# A nanobody against the S1 domain of polyribonucleotide nucleotidyltransferase

The surface this nanobody covers is a patch of β-strands and flanking loops, where aromatic and aliphatic side chains lie among charged ones. It belongs to the S1 motif domain of polyribonucleotide nucleotidyltransferase from *Sorangium cellulosum*. Every structure and binding outcome here is computed rather than measured.

Target sequence: GATYKGTVKRITDFGAFVEILPNTDGLLHISEMAHTRVERVEDVVKEGDSLDVKVLSVDREGKIRLSRR

Starting nanobody: AVQLQASGGGFVQPGGSLRLSCAASGFYVDYYGMGWFRQAPGKEREFVSAIRGRRGSTYYADSVKGRFTISRDNSKNTVYLQMNSLRAEDTATYYCAREDPFNYGGRGTEKDVDVWGQGTQVTVSS

Numbering is sequential along each chain, not by an antibody scheme. Each candidate is built on, and compared with, the best design so far, called the incumbent.

## The CDR1 and CDR3 contacts

Candidate 1 makes Y28L in CDR1, where Tyr28 rests against target Arg37. The variant will presumably bind on par with the incumbent, which stays. Leucine only grazes Arg37, suggesting that this packing contributes little.

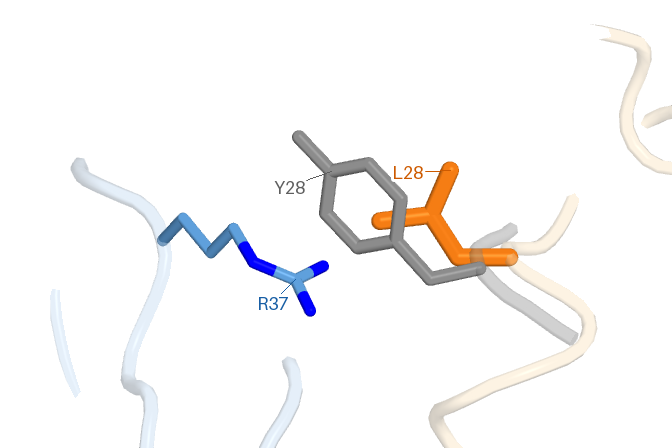
Y28L beside target Arg37, with the old side chain gray, the new one orange and the target's residues blue. In every panel, a dashed line is a polar contact in that particular model; some don't hold up in repeat predictions, and the text doesn't count them.

Candidate 2 pairs F102L with G105D in CDR3. Phe102 lies against target Phe17, Leu27, Lys63, Ile64 and Arg65, while Gly105 has no steady partner. Together they shift predicted binding favorably, and both are carried forward. Leu102 keeps the contacts with Leu27, Lys63 and Arg65 and adds a backbone hydrogen bond to Lys63; Asp105 makes no lasting contact in this model. The smaller leucine may let the loop sit closer, but neither substitution can be credited alone.

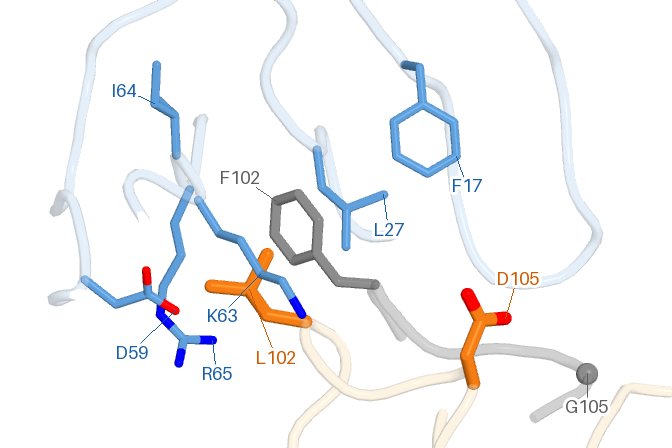
F102L and G105D with target Phe17, Leu27, Asp59, Lys63, Ile64 and Arg65.

Candidate 3 combines Y31Q and Y104W. Tyr31 nestles against target Ile30 and Ser31 and hydrogen-bonds to His29 and the Val38 backbone; Tyr104 touches target Phe17. The pair is a predicted setback for binding. Gln31 keeps both hydrogen bonds but loses Ser31, Trp104 adds target Leu27, and binder Asp100 loses its salt bridge to target Arg65. Lost ring packing at position 31 is one possible cause.

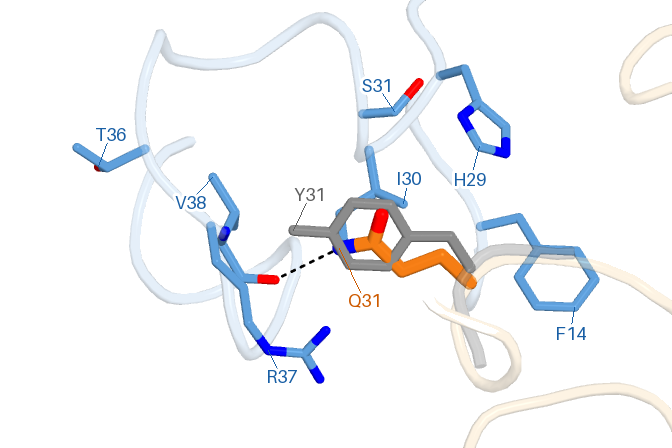
Y31Q among target His29, Ile30, Ser31 and Val38.

Candidate 4 makes G33T at a CDR1 glycine with no regular target contact. This sequence is predicted to bind more tightly and becomes the incumbent. Thr33 also stays off the target, but binder Arg54 gains a salt bridge to target Glu39 and a hydrogen bond to the Val38 backbone, and binder Leu102 reaches target Asp59. The effect is probably indirect, with threonine restricting a flexible backbone.

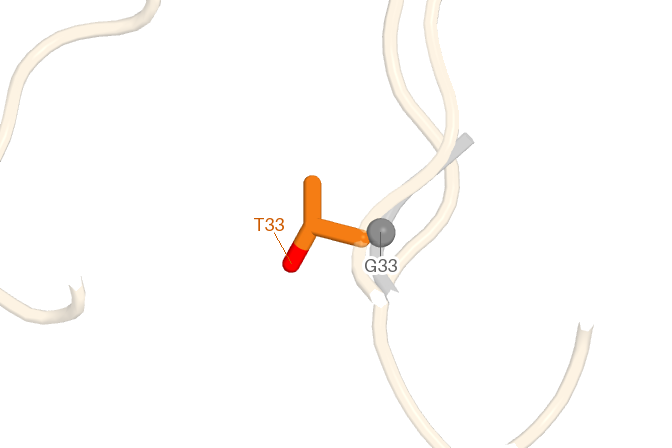
G33T, with no target residue near enough to be drawn.

Candidate 5 brings Y28W and D100W. Tyr28 leans on target Arg37, and Asp100 pairs with target Arg65. The change is modelled as strongly affinity-reducing. Trp28 still meets Arg37, while Trp100 trades the salt bridge for packing against target Leu27, His29 and Arg65. Target Lys63 loses its hydrogen bond to binder Leu102 and a salt bridge that binder Asp105 makes in the incumbent, so the added bulk may displace CDR3.

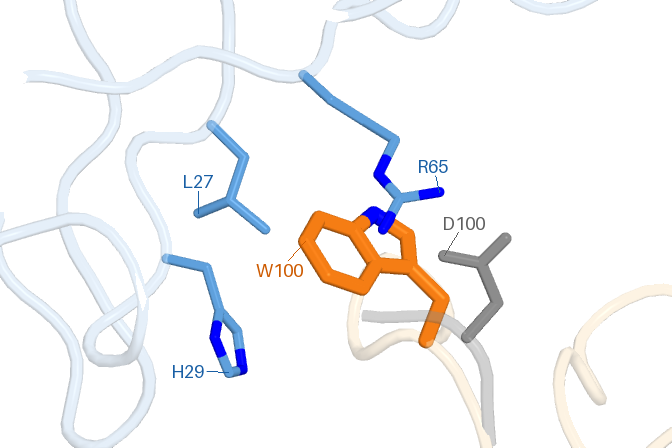
D100W with target Leu27, His29 and Arg65.

## CDR2 and its neighboring loops

Candidate 6 joins Y31D to R54N. Tyr31 contacts target His29, Ile30, Ser31, Arg37 and Val38. In CDR2, Arg54 bonds to target Val38 and Glu39, close to the like-charged Arg37. The variant is expected to bind far more weakly than the incumbent. Asp31 forms a salt bridge with Arg37 but gives up Ser31 and Val38, and Asn54 retains only a hydrogen bond to the Glu39 backbone. The new charge pair apparently cannot repay these losses.

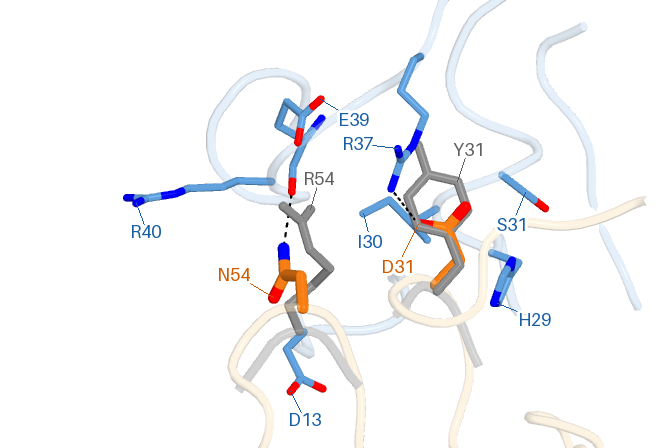
Y31D and R54N with target Asp13, His29, Ile30, Ser31, Arg37 and Glu39.

Candidate 7 replaces the same two residues, with the same contacts, through Y31D and R54G. Placed in the incumbent, they shift computed binding sharply for the worse. Asp31 behaves as before, and Gly54 merely brushes target Asp13. Because both candidates contain Y31D, the separate cost of losing Arg54 remains unknown.

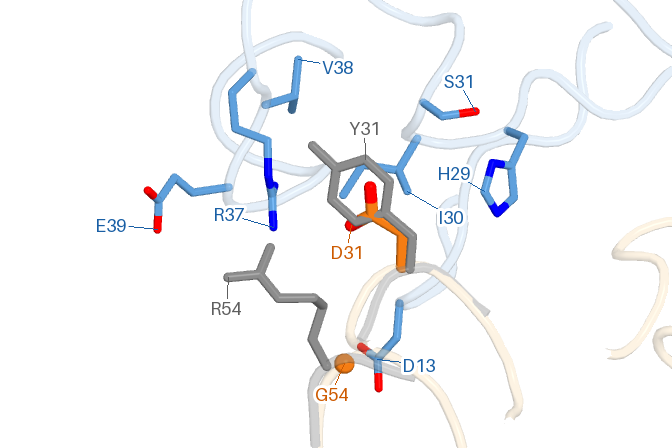
Y31D and R54G with target Asp13, His29, Ser31, Arg37, Val38 and Glu39.

Candidate 8 carries R55W and L102V. Arg55 hardly reaches target Asp13, whereas Leu102 sits among target Leu27, Asp59, Lys63 and Arg65. The pair is a large setback for predicted binding. Trp55 remains peripheral. Val102 loses Leu27, Asp59 and the backbone hydrogen bond to Lys63, and binder Asp105 loses its salt bridge. Short, β-branched valine probably fits this site poorly, though it is not tested alone.

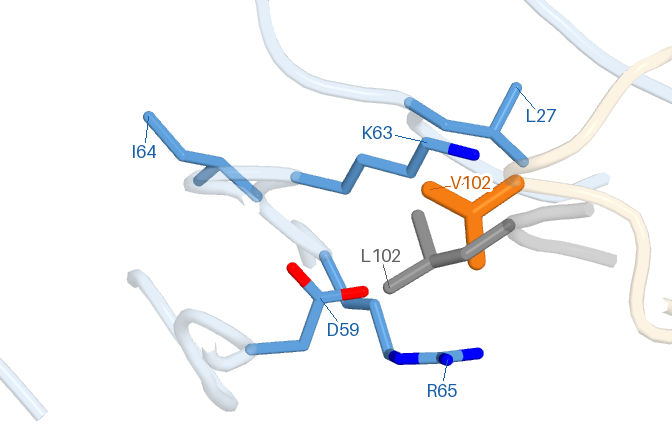
L102V with target Leu27, Asp59, Lys63, Ile64 and Arg65.

Candidate 9, Y28F, removes the hydroxyl from the ring lying against target Arg37. The sequence is predicted to bind about as tightly, so Tyr28 stays. Phenylalanine makes the same contact, and the hydroxyl appears dispensable.

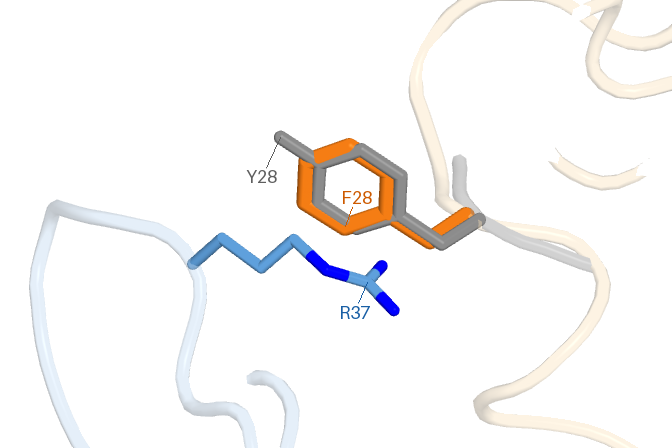
Y28F beside target Arg37.

Candidate 10 couples R55S with G108F. Arg55 skims target Asp13, and Gly108 in CDR3 has no stable target contact. The change is modelled as strongly affinity-enhancing, and both substitutions enter the incumbent. Neither new residue engages the target more than its predecessor. Elsewhere, binder Arg54 gains packing against target Phe14 and Ile30, and binder Tyr104 against target Leu27, while the salt bridges from binder Arg54 and Asp100 disappear. The loops may settle into a better fit, but the contacts do not show which substitution is responsible.

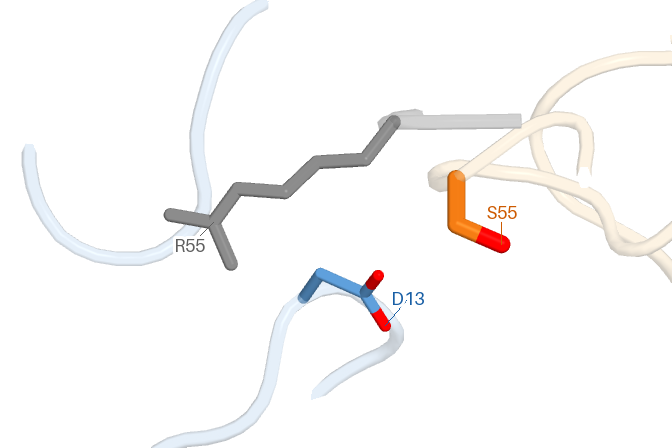
R55S beside target Asp13.

## CDR1 along target His29 to Val38

Candidate 11 combines Y28F and D30S. Both original residues meet target Arg37, Tyr28 by packing and Asp30 through a salt bridge. The variant will presumably bind much more weakly than the incumbent. Phe28 keeps its contact, Ser30 scarcely reaches Arg37, and binder Tyr32 loses a hydrogen bond to target Ser31. Since Y28F alone is neutral in the previous incumbent, the lost salt bridge is the likelier cause.

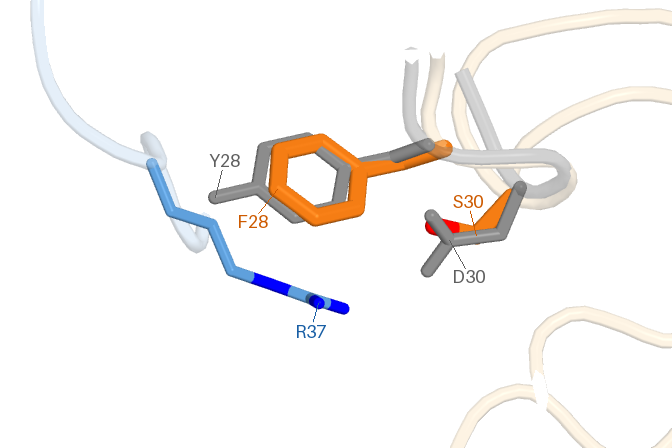
Y28F and D30S beside target Arg37.

Candidate 12 makes Y31M and N103Y. Tyr31 contacts target His29, Ile30, Ser31 and Val38, while Asn103 only grazes target Lys63. Together they shift predicted binding very unfavorably. The model cannot place this binder reliably, so no contacts are available to explain the result.

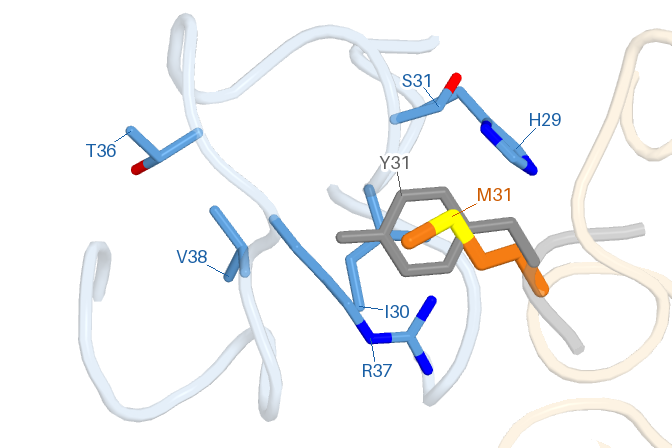
Y31M with target His29, Ile30, Ser31 and Val38.

Candidate 13 pairs Y31D with D105G, replacing that same tyrosine and the aspartate that bridges to target Lys63. This is a major setback for modelled binding. Asp31 again gains target Arg37 at the expense of Ser31 and Val38. Gly105 has no steady partner, and binder Tyr104 also loses Lys63. Both CDR1 and CDR3 probably lose some grip.

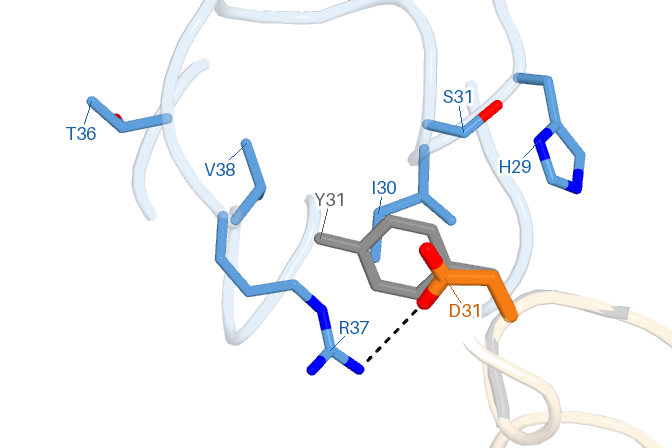
Y31D with target His29, Ile30, Ser31, Arg37 and Val38.

Candidate 14 makes Y31F alone, at the tyrosine whose side chain hydrogen-bonds to the backbone of target Val38. The sequence is predicted to bind more loosely. Phe31 keeps its backbone bond to target His29 and lies against Ile30, Ser31 and Arg37, but the Val38 bond is gone. Unlike the hydroxyl at binder position 28, this one has a partner on the target, which likely explains its value.

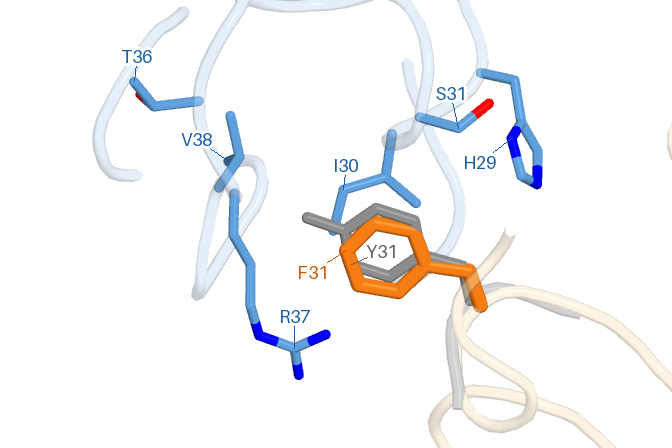
Y31F with target His29, Ile30, Ser31, Arg37 and Val38.

Candidate 15 combines Y31F with Y32E. Tyr31 bonds to target Val38, and Tyr32 rests on target His29 and hydrogen-bonds to Ser31. The change is computed to be strongly affinity-reducing, and no trustworthy pose emerges. The drop exceeds that of Y31F alone, suggesting that a charged glutamate is a poor replacement for the ring against His29.

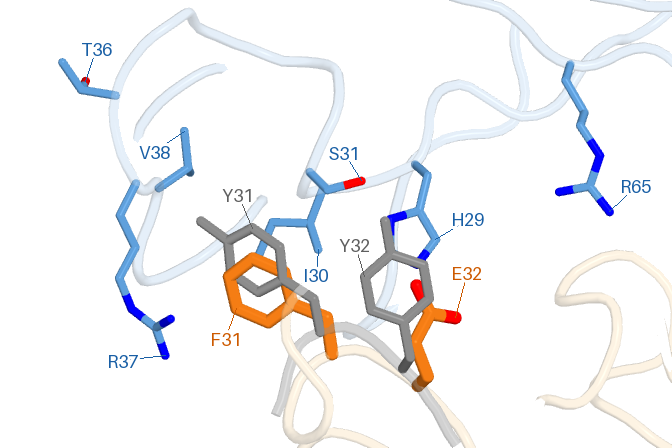
Y31F and Y32E with target His29, Ile30, Ser31, Val38 and Arg65.

Candidate 16 combines Y31F with D105N, altering the binder's links to target Val38 and Lys63. The variant is expected to bind far more weakly than the incumbent. Phe31 behaves as it does alone, Asn105 makes no lasting contact, and binder Tyr104 slips off Lys63. Asparagine is close to aspartate in size, so the extra loss points to the missing negative charge.

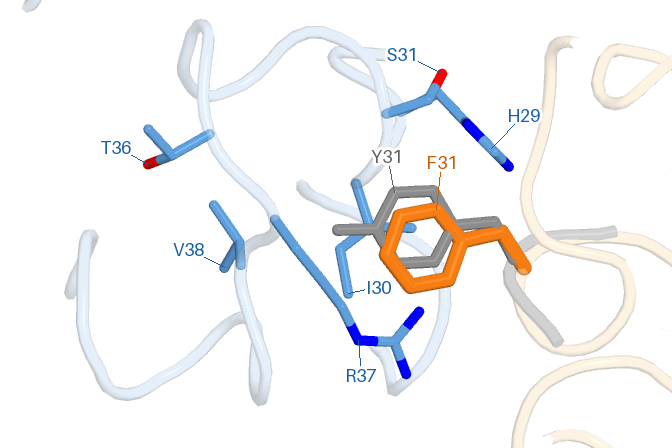
Y31F among target His29, Ile30, Ser31, Thr36, Arg37 and Val38.

## The interface as a whole

The best design is candidate 10, which carries G33T, R55S, F102L, G105D and G108F. It is predicted to bind far better than the start, with a confidently modelled interface.

Final sequence: AVQLQASGGGFVQPGGSLRLSCAASGFYVDYYTMGWFRQAPGKEREFVSAIRGRSGSTYYADSVKGRFTISRDNSKNTVYLQMNSLRAEDTATYYCAREDPLNYDGRFTEKDVDVWGQGTQVTVSS

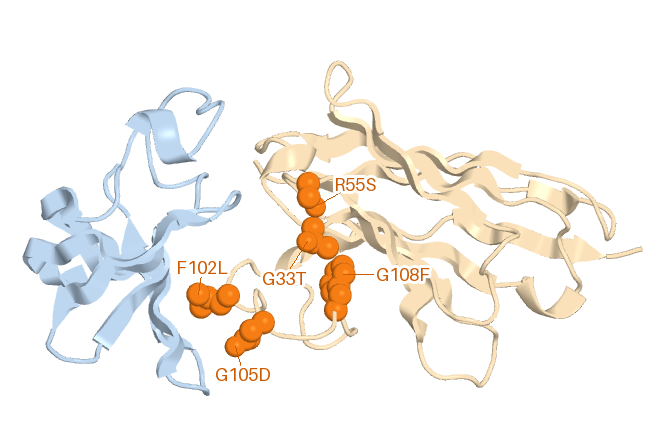
The final complex, with the target pale blue, the binder pale orange and the side chains that differ from the start as orange spheres.

In CDR1, the predictions favor an acidic residue at binder position 30 facing target Arg37, and tyrosines at 31 and 32. Tyr31 offers a ring to target Ile30 and Ser31 and a hydroxyl to the Val38 backbone, while Tyr32 covers target His29. Position 28 tolerates leucine or phenylalanine.

In CDR3, they favor leucine at 102 and tyrosine at 104 over the strands around target Leu27, with aspartate at 105 for target Lys63. The best design also keeps Arg54 against the target's loops. Threonine at 33, and the pairing of serine at 55 with phenylalanine at 108, seem to help indirectly.

The predictions argue against replacing binder Tyr31 or removing the charge at 30 or 105. On the evidence of paired substitutions only, they also disfavor glutamate at 32, tryptophan at 100 and valine at 102.